Engineer: The target is a DNA-binding protein from Actinomycetota, possibly one domain of it: MMPLYYAIVKHFMDGGKHCAEDVIDALKPDYGGYKLLTRKDVEEALATAKENGLLDEVDYGLDGEGGLRVFFQVTDFGRDMIERYIGKYENPK

The starting binder is a nanobody, numbered sequentially along its chain: EVQLVESGGGLVQPGRSLTLSCAASGFTVEDDPMGWYRQAPGKQRELVALIFGERTHYADSVKGRFTISRDNAKNSIYLQMNSLRPEDTALYYCAKRRDDPDDDSGFFDYYWGQGTQVTVSS

This is the structural model for those sequences.
């Protein structure tokens, strides 16, 4: 099973703009039992991915409580890096 | 033993240029993701620029002003900094990401240099 952090960044390989809640919803079927699949911990993972050049912040909005919701998108650098690290989980041989 | 030695920092006036160098040993810069980070007083370390193969990535605050490059013969990377501003004042670190896709424990393990100080005096 792919590590949670890799699954989080892999979600962005579709080229879409996603916030932490989008990632949580997408990963819930396979990772819903993980204690780290929370808005706070996913937001920290997305910020870490930005600091490593994998994702850019591309938009923002407000959630239902007036808090900041940040949207991310994969970078060209990030596509190459993510492919390098997830290849062993997608090539079963 | 991975080693990264930064140089080229100094005191410059706004609008001027500097080139930082990072001499690497213990690995080949050609094949590894590398980059520059900086830390201003009282702030967290932040990304400046990354290089991996033919791909580069820049923080928004430096795009168009800074250029990262690699010289494989000298096993070194560089940061050309143009149009320097007071807010670029920071300790600049060379960084090497771990290039081991089989290491599940650390997607972003880093080796750091000692840093080189850049001060832009207004």
């Amino acid at each position: 099973m792919m590590p949670l952090y890799y699954a989080i960044v892999k979600h962005f390989m579709d080229g879409g703009k996603h916030c932490a809640e989008d990632v949580i919803d997408a990963l819930k079927p396979d990772y819903g039992g993980y204690k780290l699949l929370t808005r706070k911990d996913v937001e920290e993972a997305l910020a870490t991915a930005k600091e490593n050049g994998l994702l850019d912040e591309v938009d923002y909005g407000l959630d239902g409580e007036g808090g900041l919701r940040v949207f991310f998108q994969v970078t060209d650098f990030g596509r190459d890096m993510i492919e390098r690290y997830i290849g062993k989980y997608e090539n079963p041989k | 033993e991975v080693q990264l030695v930064e140089s080229g920092g100094g005191l410059v006036q706004p609008g001027r240029s500097l080139t930082l160098s990072c001499a690497a040993s213990g690995f080949t810069v050609e094949d590894d993701p590398m980059g520059w980070y900086r830390q201003a007083p009282g702030k967290q370390r932040e990304l400046v620029a990354l290089i991996f193969g033919e791909r580069t990535h820049y923080a928004d605050s430096v795009k168009g002003r800074f250029t990262i490059s690699r010289d494989n013969a000298k096993n070194s990377i560089y940061l050309q900094m143009n149009s320097l501003r007071p807010e670029d004042t920071a300790l600049y670190y060379c960084a090497k990401r771990r290039d081991d896709p089989d290491d599940d424990s650390g997607f972003f393990d880093y080796y750091w240099g000692q840093g080189t100080q850049v001060t832009v005096s207004s």

Analyst: All structures and outcomes here are computed predictions, with no binding measurements behind them.

Engineer: I'm thinking about L50V+F52Y for the binder. Worth it?

Analyst: Probably not; binding is predicted to fall. Binder Leu50 and Phe52 both rest against target Phe77, with Phe52 also covering target Asp80, Met81 and Arg84. The variant has no reliable pose, but a shorter side chain and an added hydroxyl may suit this partly greasy patch poorly.

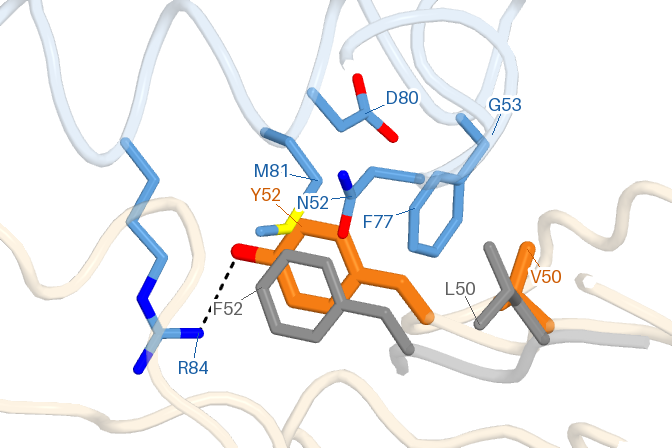
L50V+F52Y near target Phe77 and Met81, with old side chains gray, new ones orange and target residues blue. Dashes in these pictures mark polar contacts in a single prediction; the text follows the consensus of the predictions, so the two can differ.

Engineer: Would H57K+R98P+S105Y bind any differently from the baseline?

Analyst: Yes, more weakly, by prediction. Binder His57 lies against target Gly53 and Phe77, binder Arg98 makes a backbone hydrogen bond with target Tyr85, and binder Ser105 has no steady partner. The variant's placement is uncertain, and no single edit can be blamed.

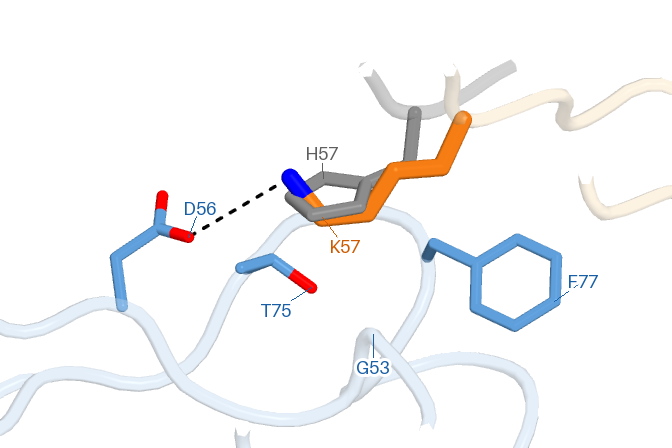
H57K near target Gly53, Asp56 and Phe77.

Engineer: With H57W+R98M+D102W, would you call the binder stronger or weaker?

Analyst: Much weaker, as modelled. Binder Asp102 only grazes target Lys88. Tryptophan may be too bulky for binder His57's spot beside target Phe77, though no dependable structure confirms that.

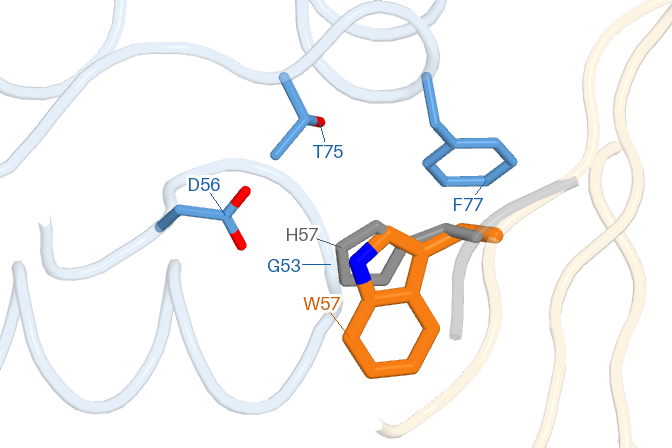
H57W near target Gly53, Thr75 and Phe77.

Engineer: What happens to binding if we go with D104Y?

Analyst: It's predicted to stay roughly unchanged, so the edit isn't kept. Binder Asp104 forms a salt bridge with target Lys88 and a hydrogen bond with target Tyr89, while tyrosine merely brushes target Tyr5. Those polar links seem dispensable.

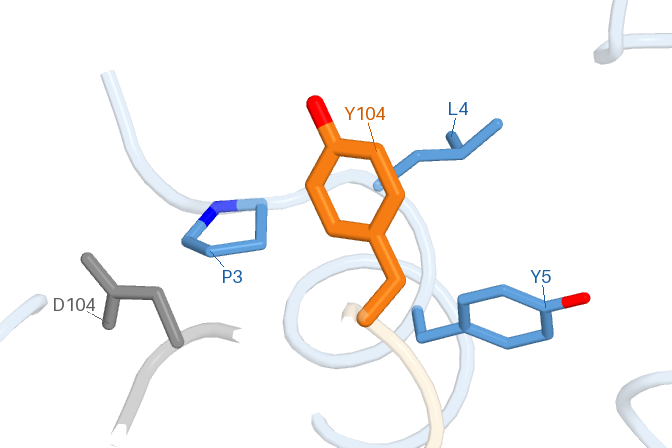
D104Y near target Pro3 and Tyr5, with the old binder laid onto the new pose.

Engineer: Up, down or flat: how does F52G affect binding?

Analyst: Sharply down in the prediction, with no trustworthy pose. Glycine removes the ring spanning target Phe77, Asp80, Met81 and Arg84, which suggests that ring anchors the binder on this helix.

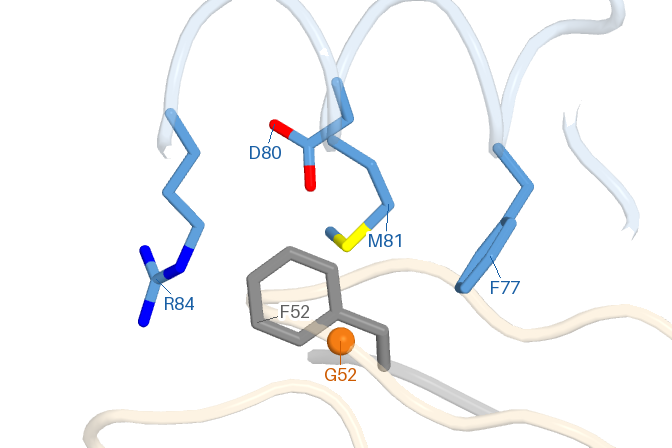
F52G near target Phe77, Asp80, Met81 and Arg84.

Engineer: Is L50I+I51L+F107I worth making?

Analyst: Probably not; binding is predicted to fall steeply. Binder Leu50 and, faintly, Ile51 meet target Phe77, while binder Phe107 in CDR3 nestles among target Tyr5, Tyr6, Leu54 and Tyr85. The variant can't be placed reliably, but every replacement is hydrophobic, so shape probably matters.

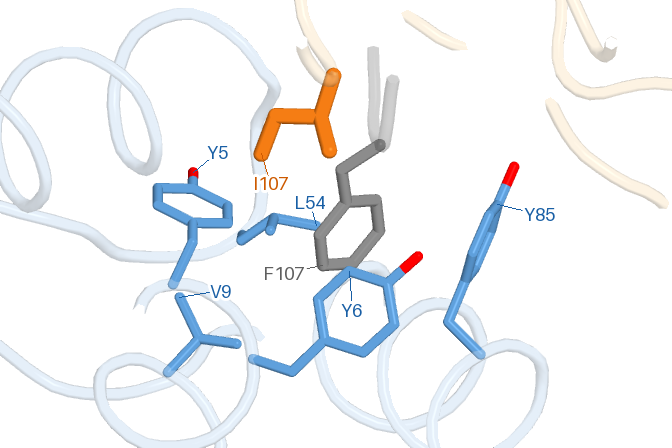
F107I near target Tyr5, Tyr6 and Tyr85, with the variant laid onto the earlier pose.

Engineer: Would F107M bind any differently from the baseline?

Analyst: No, essentially no difference is expected, and the binder keeps Phe107. Methionine still reaches target Tyr6 and Tyr85, trading Tyr5 and Leu54 for Val9. A flexible hydrophobic chain can apparently stand in for the ring.

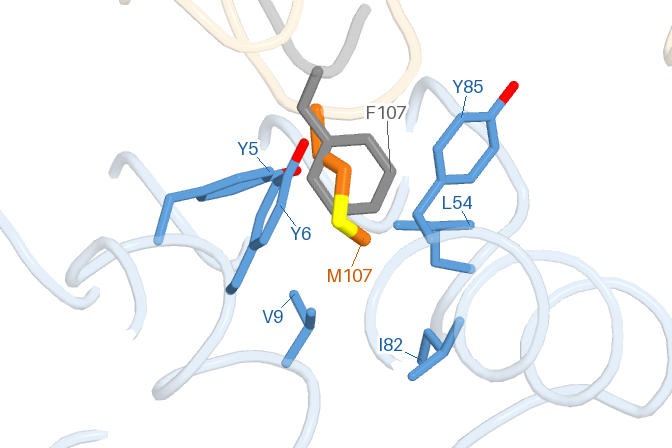
F107M near target Tyr6, Val9 and Tyr85.

Engineer: Would P33A+R55Y+R97G make a stronger or weaker binder?

Analyst: Far weaker, by prediction, with no clear pose. Binder Pro33 and Arg97 lean on target Met81, and binder Arg55 forms salt bridges with target Asp76 and Asp80. Losing either the packing or the charge could contribute.

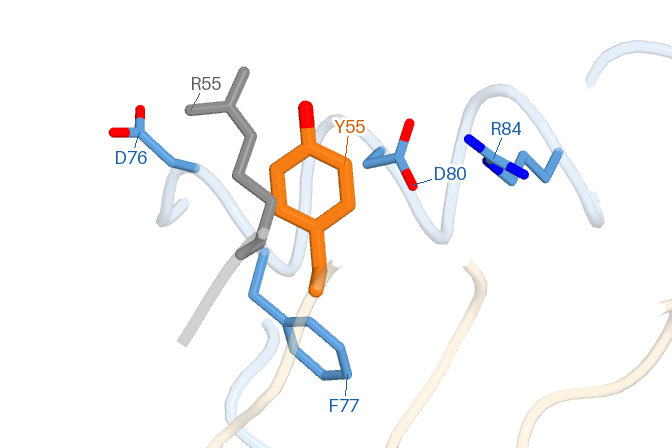
R55Y near target Asp76, Phe77 and Asp80.

Engineer: What happens with R55L+T56Y?

Analyst: Predicted binding gets weaker. Leucine can't pair with target Asp76 and Asp80 as arginine does, and tyrosine adds bulk where binder Thr56 skims target Phe77. With the new arrangement unresolved, either could be responsible.

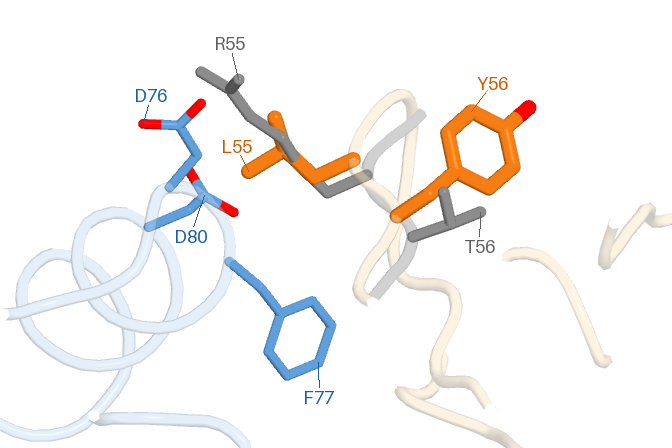
R55L+T56Y near target Asp76, Phe77 and Asp80.

Engineer: Up, down or flat for R97E?

Analyst: Down, as computed. Binder Arg97 lies against target Met81, and the shorter, acidic glutamate may replace that contact poorly in this version of CDR3. No convincing pose emerges to settle it.

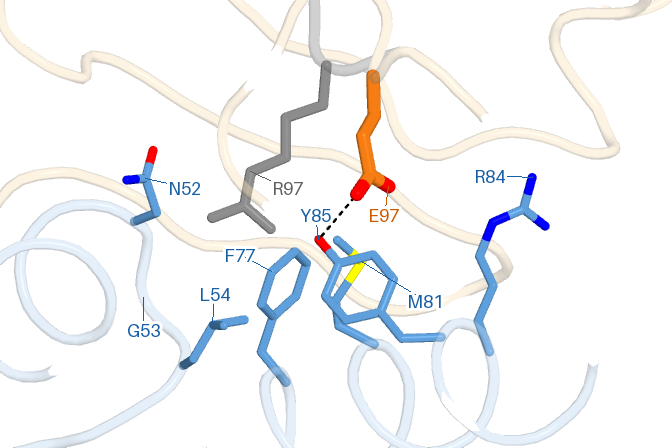
R97E near target Met81, Arg84 and Tyr85.

Engineer: I'm considering D32A+P33V+H57K. Worth it?

Analyst: Probably not; a drop in binding is predicted. Binder position 32 has no steady partner either way. Valine adds target Phe77 to the Met81 contact, and lysine trades target Gly53 for Thr75 and a salt bridge with Asp56. Binder Phe107 does lose target Tyr85, but the local contacts don't explain the drop.

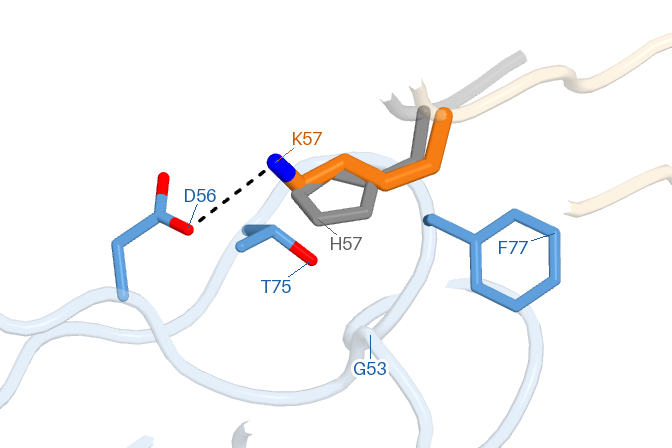
H57K near target Asp56, Thr75 and Phe77.

Engineer: Would R97I+R98H bind any differently from the baseline?

Analyst: Yes, more strongly, by prediction, and it becomes the baseline. The edited residues give up their packing with target Met81 and hydrogen bond with target Tyr85, leaving isoleucine just grazing Tyr85. Meanwhile, binder Phe108 moves from target Tyr5 to Tyr6, Met81 and Tyr85, as binder Phe107 releases Tyr6 and Tyr85. The benefit may come from the loop resettling.

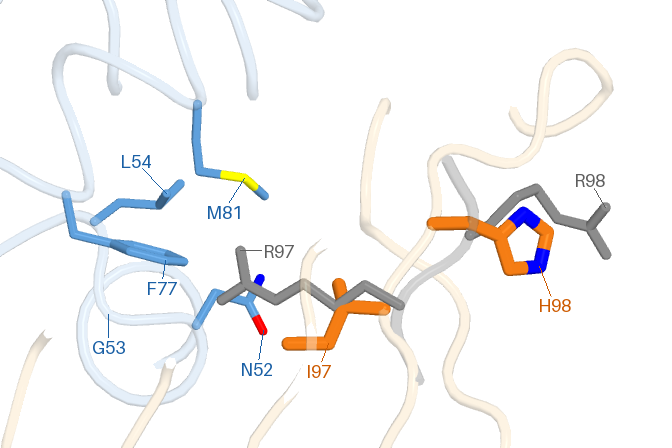
R97I+R98H near target Leu54, Phe77 and Met81.

Engineer: With G106P, is the binder stronger or weaker?

Analyst: Neither; predicted binding is comparable, so the baseline stays. Binder Gly106 skims target Pro3, Tyr5 and Tyr6, and proline skims only Tyr6. This peripheral spot seems to tolerate stiffening.

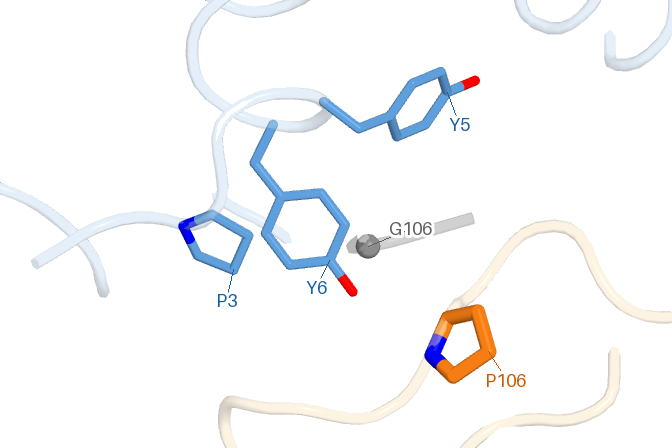
G106P near target Pro3, Tyr5 and Tyr6.

Engineer: What happens if we go with P33V+G106P?

Analyst: Binding is expected to weaken. Binder Pro33 contacts target Met81 and Tyr85, whereas valine keeps only Met81; the new binder Pro106 just brushes target Tyr5. Since G106P alone is neutral, valine is the likelier cause, at least in this pairing.

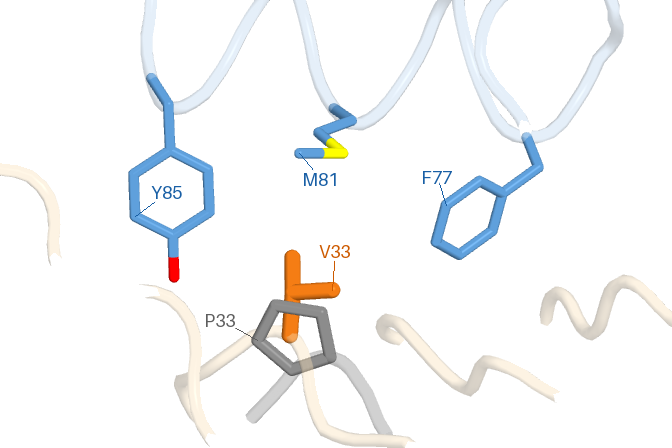
P33V near target Phe77, Met81 and Tyr85.

Engineer: Up, down or flat for F52G+S105D?

Analyst: Far down in the prediction, without a credible pose. Binder Ser105 hardly reaches target Pro3 and Tyr5. Given the step with F52G alone, losing the ring over target Phe77 and Met81 could be explanation enough.

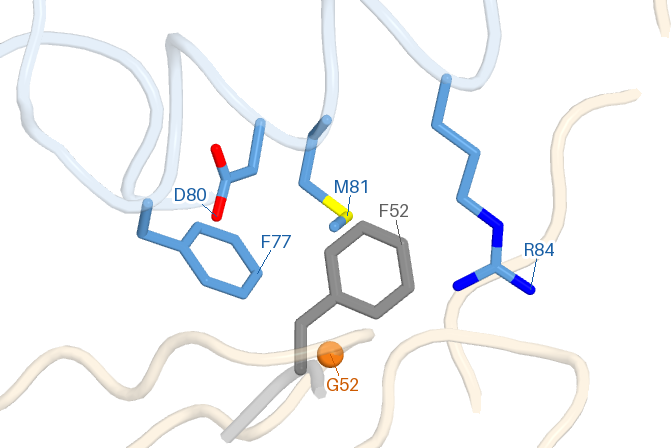
F52G near target Phe77, Met81 and Arg84.

Engineer: Is R55S+I97E+F108P worth making?

Analyst: Probably, yes. A gain in binding is predicted, making this the baseline. Binder Ser55 replaces arginine's salt bridges with a hydrogen bond to target Asp80. Binder Glu97 lies against target Tyr85 and hydrogen-bonds to it, where isoleucine scarcely reaches. Binder Pro108 meets target Tyr5 and Thr48 instead of Tyr6, Leu54, Met81 and Tyr85. No edit earns sole credit, and the earlier R97E result suggests glutamate depends on its surroundings.

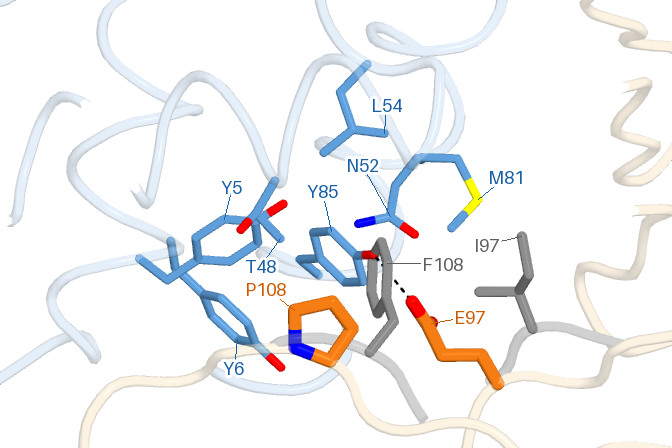
I97E+F108P near target Tyr5, Thr48 and Tyr85.

Engineer: Would P33V+F52G+D104P bind any differently from that baseline?

Analyst: Yes, far more weakly, as modelled. Binder Pro33 and Phe52 both press against target Met81 and Arg84, while their replacements only graze that helix, and binder Asp32 loses its salt bridge with Arg84. Binder position 104 brushes target Pro3 either way, so the lost hold on the helix probably dominates.

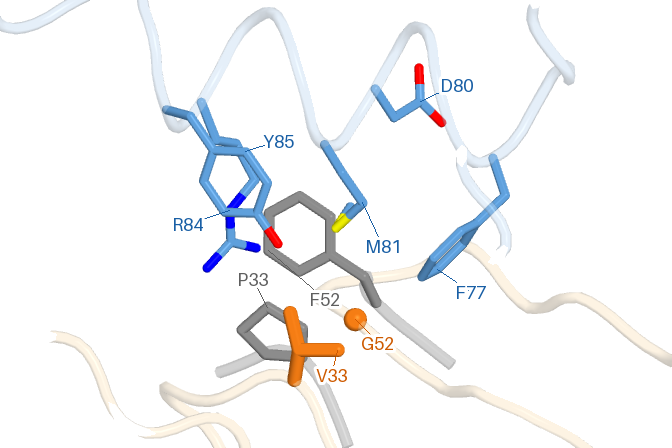
P33V+F52G near target Phe77, Met81 and Arg84.

Engineer: Would Y110W give a stronger or weaker binder?

Analyst: Stronger, by prediction, and it's carried forward. Tryptophan keeps tyrosine's hydrogen bond to target Asn52 but not its packing there. Elsewhere, binder Glu97 gains a salt bridge with target Arg84, and binder His57 and Asp104 reach target Thr75 and Pro3 respectively. Other contacts go, including binder Tyr37's hydrogen bond to Asn52, so the larger ring may act by shifting the overall fit.

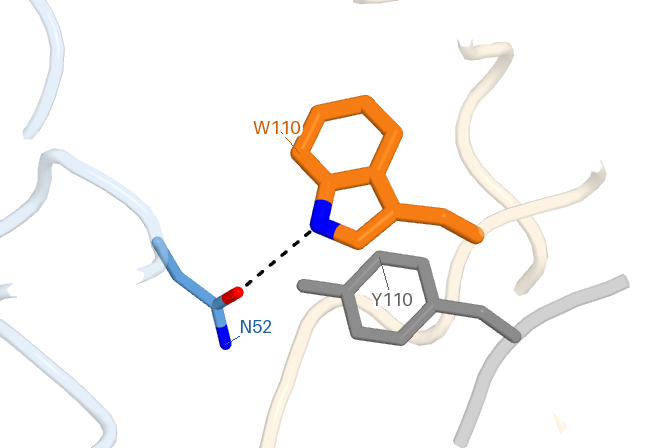
Y110W near target Asn52.

Engineer: What happens with F52G+E97R?

Analyst: Predicted binding gets much weaker. Glycine makes only glancing contact with target Phe77 and Asp80. Arginine retains glutamate's contacts with target Tyr85 but loses the salt bridge to the now like-charged target Arg84. The missing ring could account for much of the fall, so the charge reversal's share is unclear.

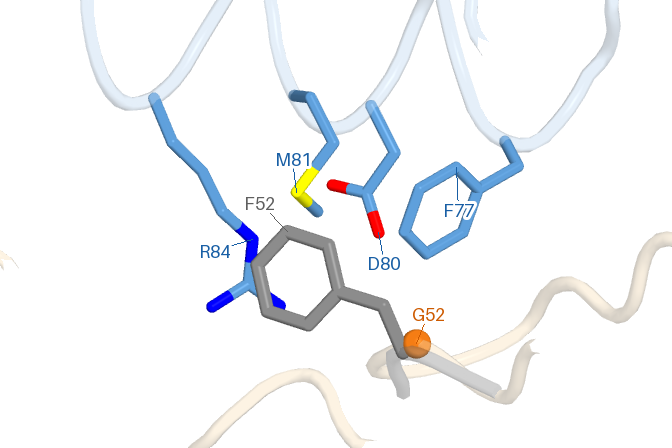
F52G near target Phe77, Asp80 and Arg84.

Engineer: Which design comes out best overall?

Analyst: The one carrying R55S+R97E+R98H+F108P+Y110W. It's predicted to bind far better than the start, with moderate confidence in the interface: EVQLVESGGGLVQPGRSLTLSCAASGFTVEDDPMGWYRQAPGKQRELVALIFGESTHYADSVKGRFTISRDNAKNSIYLQMNSLRPEDTALYYCAKEHDDPDDDSGFPDWYWGQGTQVTVSS

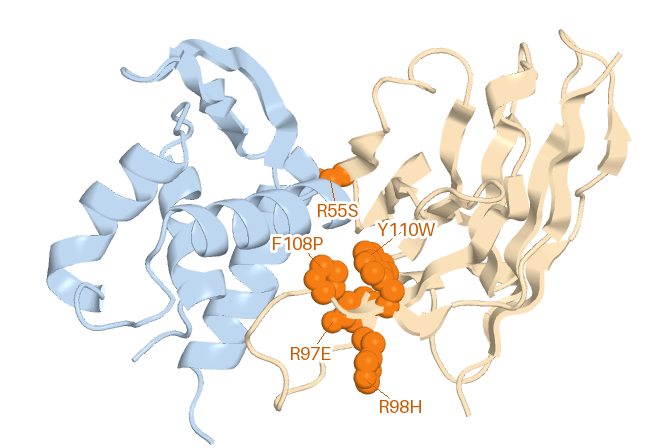
The final complex, with the target pale blue, the binder pale orange and side chains that differ from the start as orange spheres.

Engineer: What does this target want from a binder?

Analyst: The predictions favor covering the target helix around Phe77 and Met81 with binder Phe52, supported by Pro33, Leu50 and His57. They also favor a sizeable hydrophobic side chain at binder position 107, near target Tyr6, Val9 and Tyr85; phenylalanine and methionine are comparable in the starting loop.

Around that core, the favored design sets binder Asp32 and Glu97 against target Arg84, and binder Asp99 against target Lys88. Binder Ser55 hydrogen-bonds to target Asp80, while binder Trp110 and the backbone at Pro108 engage target Asn52. In this final pose, Pro108 also rests on target Met81 and Tyr85. Binder Ser55, Glu97 and Pro108 are supported only as a set.

Above all, the predictions argue against glycine at binder position 52. Combinations replacing binder Pro33, Leu50 or His57 also fare poorly, though none isolates those positions, and an added salt bridge doesn't guarantee a predicted gain.